A methionine on one of the target's helices sits at the heart of this site, with phenylalanines nearby and charged residues around the rim. The target is a STAS/SEC14 domain-containing protein from Thermodesulfobacteriota, and the binder is a 75-residue helical minibinder. All structures and binding effects here are inferred by computation, not observed.

Target sequence: MGATVRQESSGILVVNISGGLLKEEMDGIQAAAMKRFGPQENARVLVVIESDFRGWVGDEAWNDMSFFIEHGDKIAKIAIVGDPKWETRMLMFAGAGFRRAPVKYFASGRLNEAYAWLG

Starting binder: GKYDVDAIVEANRDFFEEKLREQMDADEFDEEEAEEFLRQLDRFLEALRDMLSKMNPEEIHRLVSPRQAGPGALQ

Computed backbone of the complex, before any changes:
């Protein structure tokens, strides 16, 4: 179980990732979020990296850009909370270098700052 | 106008190379980890180039930040 998604009463989508994350697990979470919550303009996303996270399984699969093509314009901003060791790769896979939506990384323990940044 | 795919990819590379340098200066990455990341970045950027080359300008506009395109890109 590497990824889960839920929507808080505020509207923020919360994704927790743990263990070894498979691309199909993340794709499944993304599909479930789109089906359950619908295509929402300006989605605010919080990604929480759990302490047992060990990385991305199958590096080549993670270069699949399908989600960015189909749903990338529906994201208003992404906050990511986790151990600083994961920051650079997590920002890369989240598209922080090219996407219109801001992506910001917060160290573990700064969850309240991440929520404040999401608004 | 239309977007300059090569400029977008190059700006993305510059962004992550600078981020990597900052983390190495802060002792958050060693040299072996940095080399692995740069190999991943090369593969990711090739995939990004392929994706952008298949998109029309309206699709790119909705997805990609204009500020990442650099001085030679269409505004």
């Amino acid at each position: 179980m590497g990824a889960t998604v839920r929507q808080e009463s505020s509207g923020i989508l919360v994704v927790n990732i743990s263990g070894g994350l498979l691309k199909e697990e993340m794709d499944g979470i993304q599909a479930a979020a789109m089906k359950r919550f619908g295509p929402q303009e300006n989605a605010r996303v919080l990604v929480v990296i759990e302490s047992d996270f060990r990385g991305w399984v199958g590096d080549e699969a993670w270069n699949d850009m399908s989600f960015f093509i189909e749903h990338g314009d529906k994201i208003a901003k992404i906050a990511i909370v986790g151990d600083p060791k994961w920051e650079t790769r997590m920002l890369m896979f989240a598209g922080a270098g090219f996407r219109r939506a801001p992506v910001k990384y917060f160290a573990s323990g700064r969850l309240n700052e991440a929520y404040a940044w999401l608004g | 106008g239309k977007y300059d795919v090569d400029a977008i990819v190059e700006a993305n590379r510059d962004f992550f190379e600078e981020k990597l340098r900052e983390q190495m200066d802060a002792d958050e990455f060693d040299e072996e980890e940095a080399e692995e990341f740069l190999r991943q970045l090369d593969r990711f950027l090739e995939a990004l180039r392929d994706m952008l080359s298949k998109m029309n300008p309206e699709e790119i506009h909705r997805l990609v930040s204009p500020r990442q395109a650099g001085p030679g890109a269409l505004q």

Each mutant is made from and compared with the reference, the best design so far. Changed residues are always the binder's, and the residues they touch are the target's.

## Mutant 1

Lys19 forms a salt bridge with Glu87, and Phe44 rests against Met65, Met92, Phe93 and Phe98. Change Lys19 to Phe and Phe44 to Tyr, and predicted binding ends up far weaker. The model cannot place this binder reliably, so contacts offer no explanation, and neither change can be singled out.

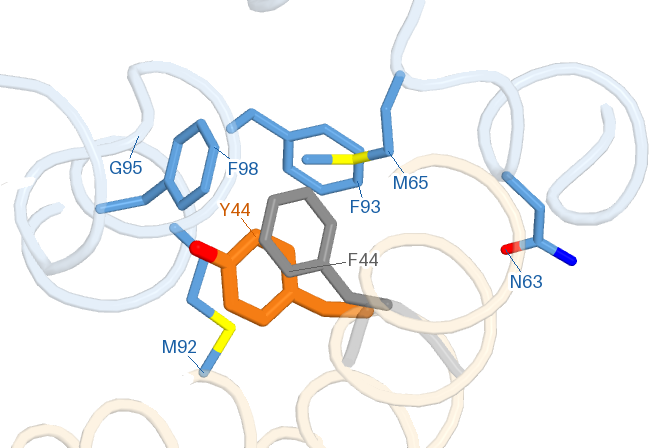
Phe44 to Tyr near target Met65, Met92 and Phe93, with the old side chain gray, the new one orange and the target's residues blue. Each close-up shows one of several predicted models, with close polar atoms joined by dashes; the text goes by what most predictions agree on, which may be fewer bonds.

## Mutant 2

The changes are Phe16 to Lys, Leu41 to Ala and Arg43 to Glu. Phe16 touches Leu91, Met92 and Gly97, Leu41 touches Met92, and Arg43 grazes Asp59 and Asn63. On this prediction, they would make binding much weaker. Lys16 keeps only Met92, Ala41 hardly reaches it, and Glu43 lies near Glu60. Lost hydrophobic cover and charge repulsion may both contribute.

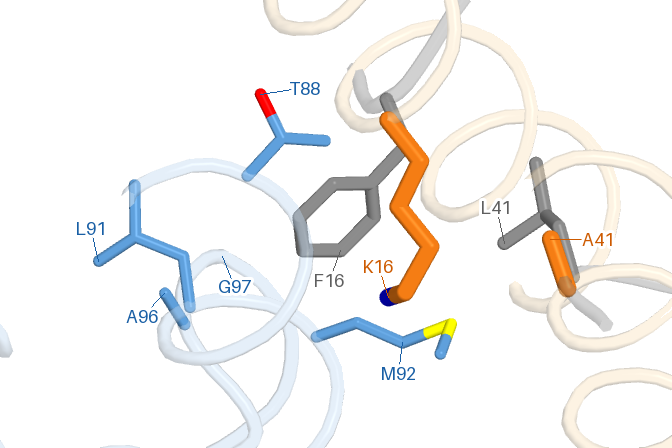
Phe16 to Lys and Leu41 to Ala near target Leu91 and Met92.

## Mutant 3

Leu41 leans on Met92, and Leu63 on Phe68, Gly72 and Phe98. Given Leu41 to Trp and Leu63 to Tyr, the model expects diminished binding. Trp41 still meets Met92. Tyr63 retains the backbone hydrogen bond to Arg100 but shifts to Ile69 and Asp73, suggesting that its ring fits the leucine's niche poorly.

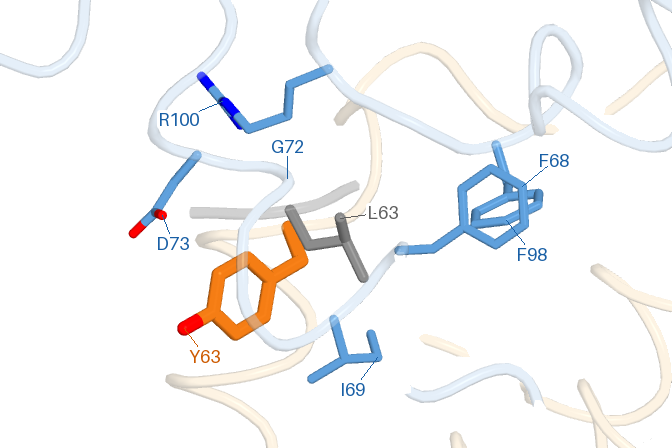
Leu63 to Tyr among target Phe68, Ile69 and Asp73.

## Mutant 4

Glu36 sits near the like-charged Asp59, and Leu41 against Met92. Change Glu36 to Val and Leu41 to Phe, and the mutant is predicted to bind much like the reference. Val36 has no lasting contact, while Phe41 keeps Met92. Removing the acid brings no evident benefit in this pairing.

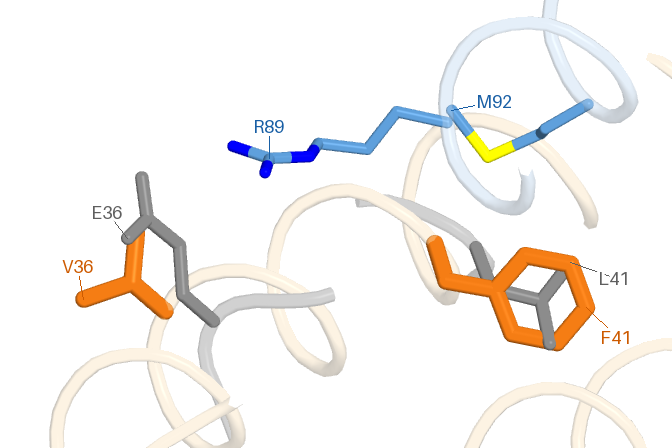
Leu41 to Phe and Glu36 to Val, with target Arg89 and Met92.

## Mutant 5

Met51 spans Met65, Phe68, Ile69 and Phe98, and Val64 touches Phe98. On this prediction, Met51 to Phe and Val64 to Ile would leave binding about the same. Phe51 keeps Met65 and Ile69, and Ile64 moves to Phe68, perhaps trading one hydrophobic contact for another.

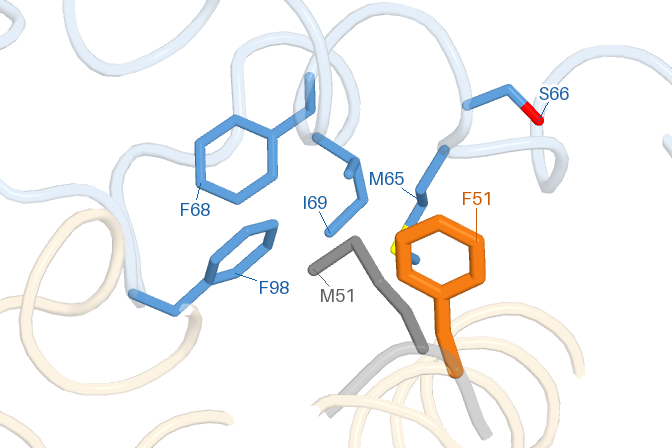
Met51 to Phe beside target Met65, Phe68 and Ile69.

## Mutant 6

Lys19 pairs with Glu87, Met51 covers the patch around Met65, and Gln68 brushes Gly97 and Phe98. Given Lys19 to Val, Met51 to Phe and Gln68 to Lys, the model expects essentially unaltered binding. Val19 meets Thr88, Phe51 touches Asp64, Met65 and Ile69, and Lys68 has no stable partner. The salt bridge to Glu87 appears dispensable.

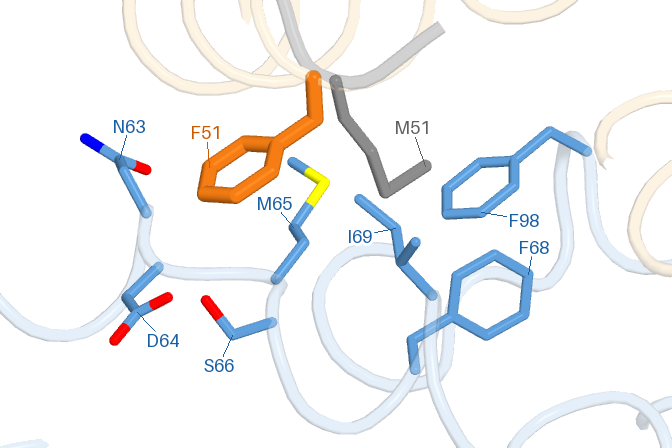
Met51 to Phe beside target Asp64, Met65 and Ile69.

## Mutant 7

Phe29 grazes Lys85, and Gln40 lies against Met92. Change Phe29 to Gln and Gln40 to Glu, and computed binding ends up level with the reference. Gln29 makes no lasting contact. Glu40 forms a salt bridge with Arg89 but also approaches Asp59, so attraction and repulsion may cancel.

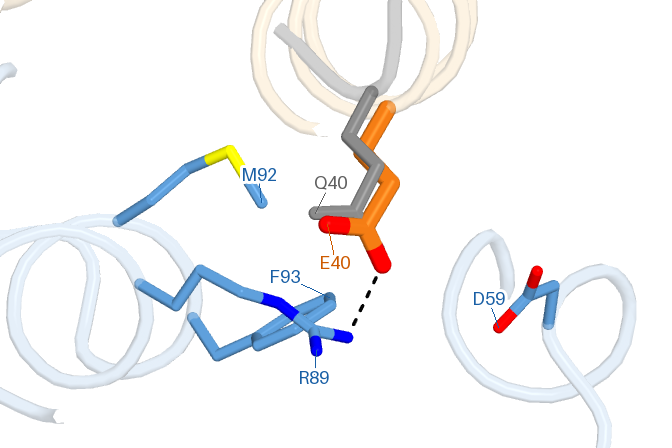
Gln40 to Glu near target Asp59, Arg89 and Met92.

## Mutant 8

Arg62 forms a salt bridge with Asp73, while Gln68 skims Gly97 and Phe98. On this prediction, Arg62 to Tyr and Gln68 to Glu would weaken binding. Tyr62 only brushes Asp73 and Arg100, and Glu68 finds no partner. The lost charge pair is a plausible cause, though it is not tested alone.

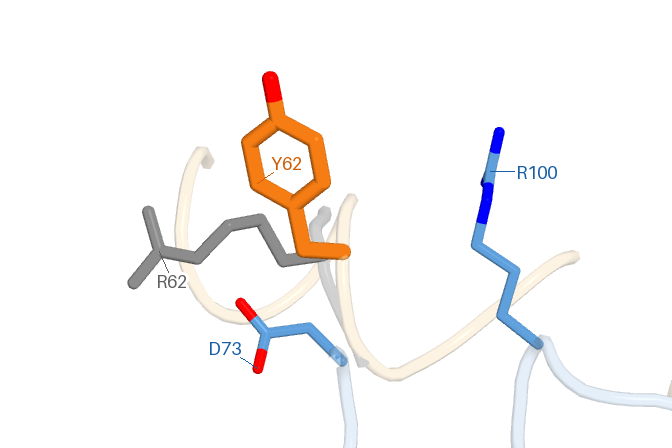
Arg62 to Tyr beside target Asp73 and Arg100.

## Mutant 9

Glu28 has no regular partner, and Phe44 sits among Met65, Met92, Phe93 and Phe98. Given Glu28 to His and Phe44 to Trp, the model expects improved binding, and this mutant replaces the start as the reference. His28 reaches Pro84. Trp44 gives up Phe98 but keeps the rest and adds Asn63 and Phe68. The larger ring probably fills the hydrophobic centre better, although His28 may share the credit.

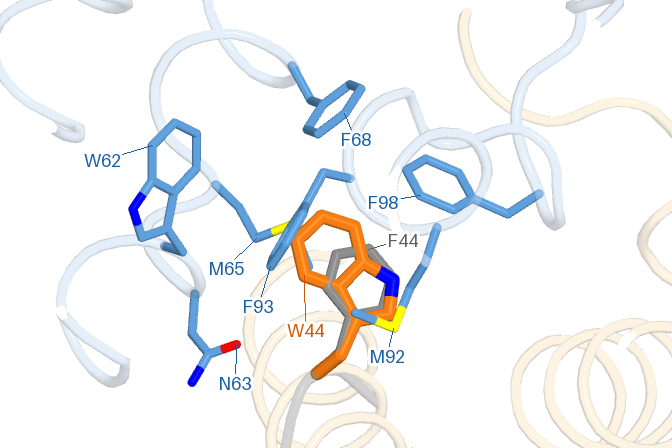
Phe44 to Trp among target Met65, Phe68, Met92 and Phe93.

## Mutant 10

Ala47 touches Asn63 and Met65, and Leu63 nestles against Phe68, Gly72 and Phe98. Change Ala47 to Asn and Leu63 to Lys, and the predicted result is a weaker binder. Asn47 adds a hydrogen bond to the Asn63 backbone. Lys63 turns to Ile69 and pairs with Glu70, losing the backbone bond to Arg100. The new polar contacts apparently do not repay the vacated niche.

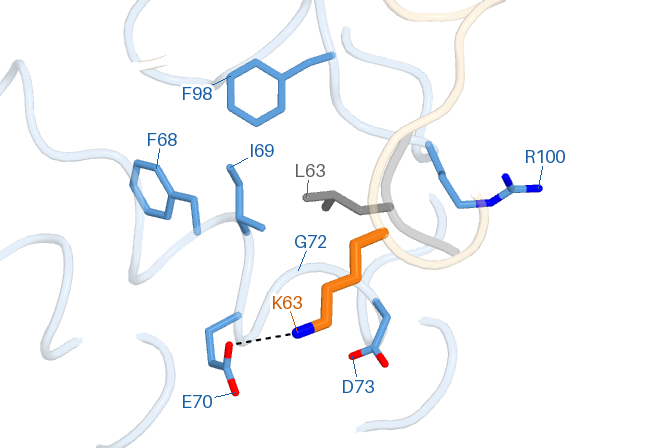
Leu63 to Lys near target Phe68, Glu70 and Arg100.

## Mutant 11

Phe15 lies on Ala96 and Gly97, and Leu63 on Phe68, Gly72 and Phe98. On this prediction, Phe15 to Met and Leu63 to Met would make little difference. Met15 keeps the same partners, and Met63 holds Phe68, Phe98 and the backbone bond to Arg100. Flexible, nonpolar methionine seems an adequate substitute at both positions.

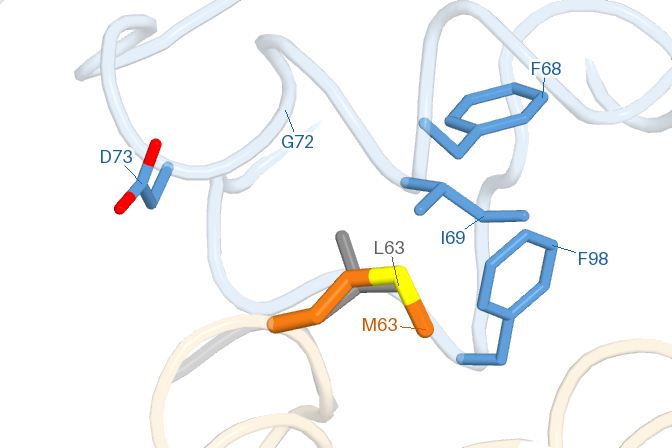
Leu63 to Met among target Phe68, Gly72 and Phe98.

## Mutant 12

Gln23 grazes Pro84, Glu87 and Thr88, Met51 covers the Met65 patch, and Ser65 bonds backbone to backbone with Phe98. Given Gln23 to Asn, Met51 to Ala and Ser65 to Asp, the model expects roughly unaltered binding. Asn23 hydrogen-bonds to Thr88, Asp65 adds Arg100, and Ala51 keeps only Met65. The binder's Leu48 and Met55 now reach Met65 and Ile69, possibly compensating.

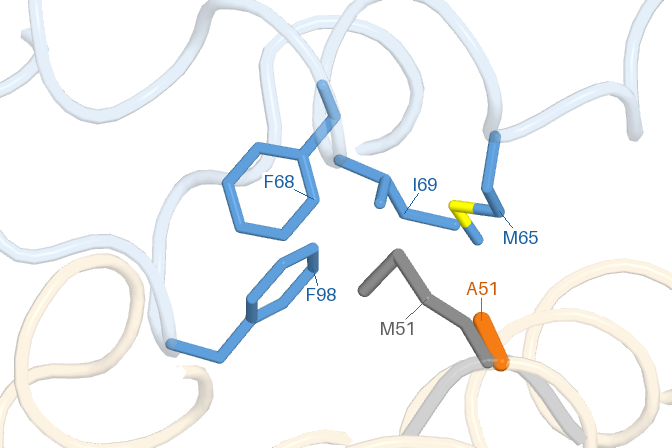
Met51 to Ala beside target Met65, Phe68 and Ile69.

## Mutant 13

Phe15 rests on Ala96 and Gly97, and Gln23 lightly meets Pro84, Glu87 and Thr88. Change Phe15 to Tyr and Gln23 to Trp, and modelled binding ends up weaker. Tyr15 keeps its partners, and Trp23 spreads over Glu87, Thr88 and Leu91. Its bulk may disturb binder neighbours, since Lys19 loses its salt bridge and Phe37 loses Met92.

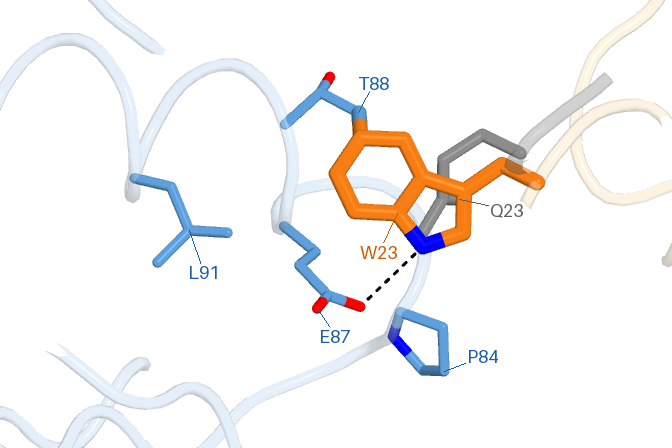
Gln23 to Trp near target Glu87, Thr88 and Leu91.

## Mutant 14

Phe37 covers Thr88, Arg89 and Met92, and Leu63 fills its niche by Phe68. On this prediction, Phe37 to Thr and Leu63 to Arg would weaken binding. Thr37 retains only Arg89, and Arg63 touches only Ile69, without the backbone bond to Arg100. Poorer hydrophobic packing at either position could be responsible.

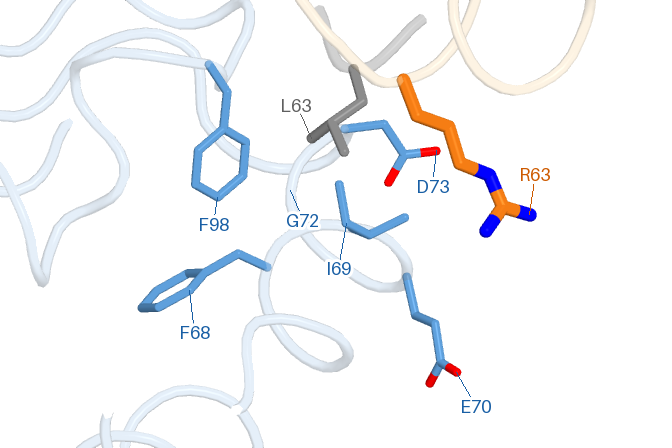
Leu63 to Arg near target Phe68, Ile69 and Phe98.

## Mutant 15

Gln23 skims Pro84, Glu87 and Thr88, Phe29 now touches Thr88, and Ser65 bonds to the Phe98 backbone. Given Gln23 to Asn, Phe29 to Ile and Ser65 to Asp, the model expects improved binding, and all three enter the reference. Asn23 hydrogen-bonds to Glu87 and Thr88, Ile29 meets Lys85, and Asp65 keeps its backbone bond while adding Arg100. Mutant 12 also has Asn23 and Asp65, so the gain may depend on Ile29 or on the combination.

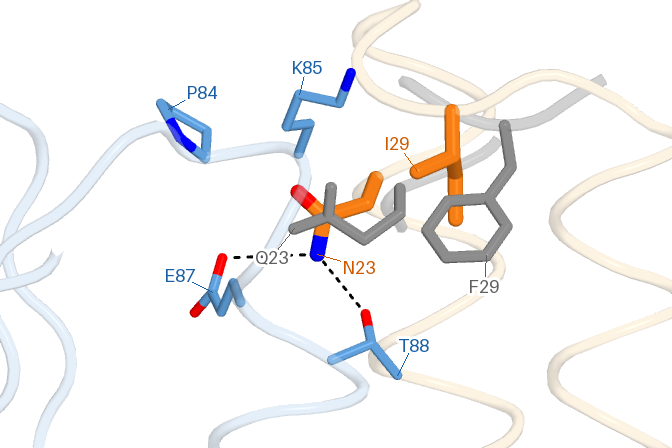
Gln23 to Asn and Phe29 to Ile near target Lys85, Glu87 and Thr88.

## Mutant 16

Ile29 touches Lys85, and Phe37 covers Thr88, Arg89 and Met92. Change Ile29 to Glu and Phe37 to Glu, and predicted binding ends up weaker. Glu29 has no settled contact, and Glu37 only grazes Arg89. Neither forms a salt bridge, suggesting that this stretch favors nonpolar cover despite its positive charges.

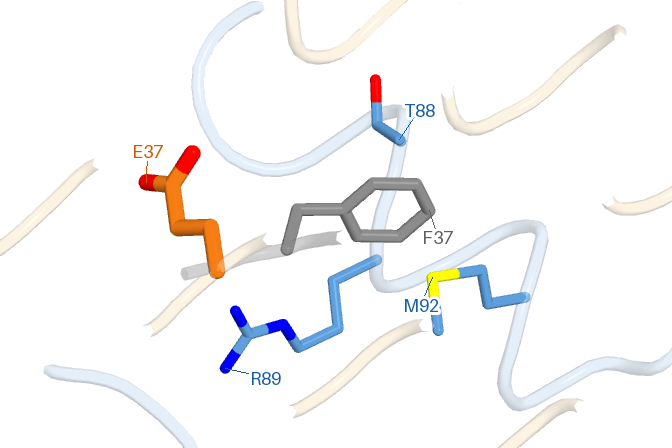
Phe37 to Glu beside target Thr88, Arg89 and Met92.

## Mutant 17

Phe37 lies on Thr88, Arg89 and Met92, and Leu63 now on Phe68, Gly72 and Asp73. On this prediction, Phe37 to Trp and Leu63 to Phe would make binding far weaker. Trp37 keeps the same partners, and Phe63 touches Phe68 and Phe98, but binder positions 63 and 64 lose their backbone bonds to Arg100. The larger rings may push the binder out of register.

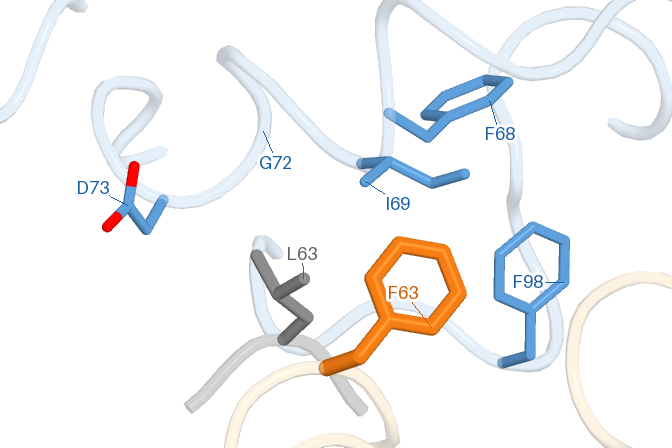
Leu63 to Phe among target Phe68, Gly72 and Phe98.

## Mutant 18

Phe16 touches Leu91, Met92 and Ala96, and Met51 touches Met65, Phe68 and Ile69. Given Phe16 to Asn and Met51 to Ala, the model expects improved binding, and both changes are kept. Asn16 retains Met92, and Ala51 retains Met65 and Ile69. The binder's Leu20 gains Thr88, and its Met55 gains Ile69. Smaller side chains may let the helices settle, but the contacts do not clearly explain the gain.

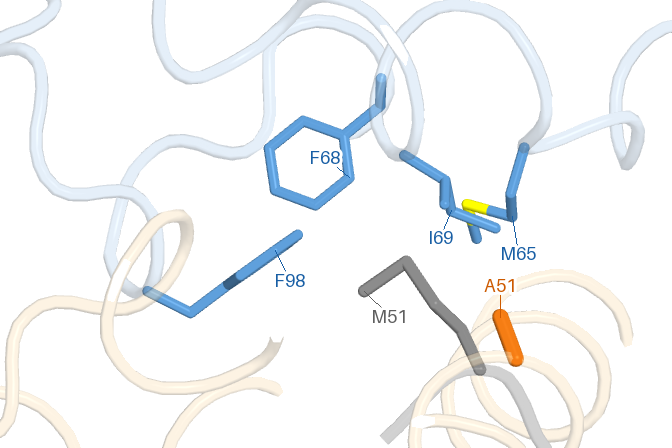
Met51 to Ala near target Met65, Ile69 and Phe98.

## The resulting design

Mutant 18 is the best design overall, with a confidently modelled interface and far stronger predicted binding than the start. It carries Phe16 to Asn, Gln23 to Asn, Glu28 to His, Phe29 to Ile, Phe44 to Trp, Met51 to Ala and Ser65 to Asp.

Final binder: GKYDVDAIVEANRDFNEEKLRENMDADHIDEEEAEEFLRQLDRWLEALRDALSKMNPEEIHRLVDPRQAGPGALQ

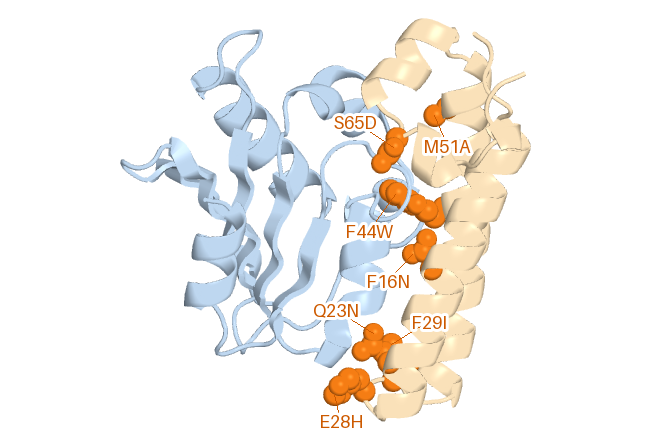
The whole final complex, with the target pale blue, the binder pale orange and side chains that differ from the start as orange spheres.

## What the target wants

The predictions favor a hydrophobic face on the binder's second helix, with Phe37, Leu41 and Trp44 around target Met92, and Trp44 extending to Met65 and Phe93. At binder position 63 they favor leucine, or equally methionine, against target Phe68, alongside backbone hydrogen bonds from positions 63 and 65 to target Arg100 and Phe98.

At the rim, the favored binder has a short hydrogen-bonding Asn23 by target Glu87 and Thr88, His28 and Ile29 by Pro84 and Lys85, Arg62 paired with Asp73, and Asp65 by Arg100. Positions 16 and 51 need not be large.

The predictions disfavor mutants with charged or aromatic residues at binder position 63, with Thr, Glu or Trp at 37, or with Trp at 23. Because every mutant combines changes, each of these preferences is an inference, best supported at positions 37 and 63, where the pattern recurs.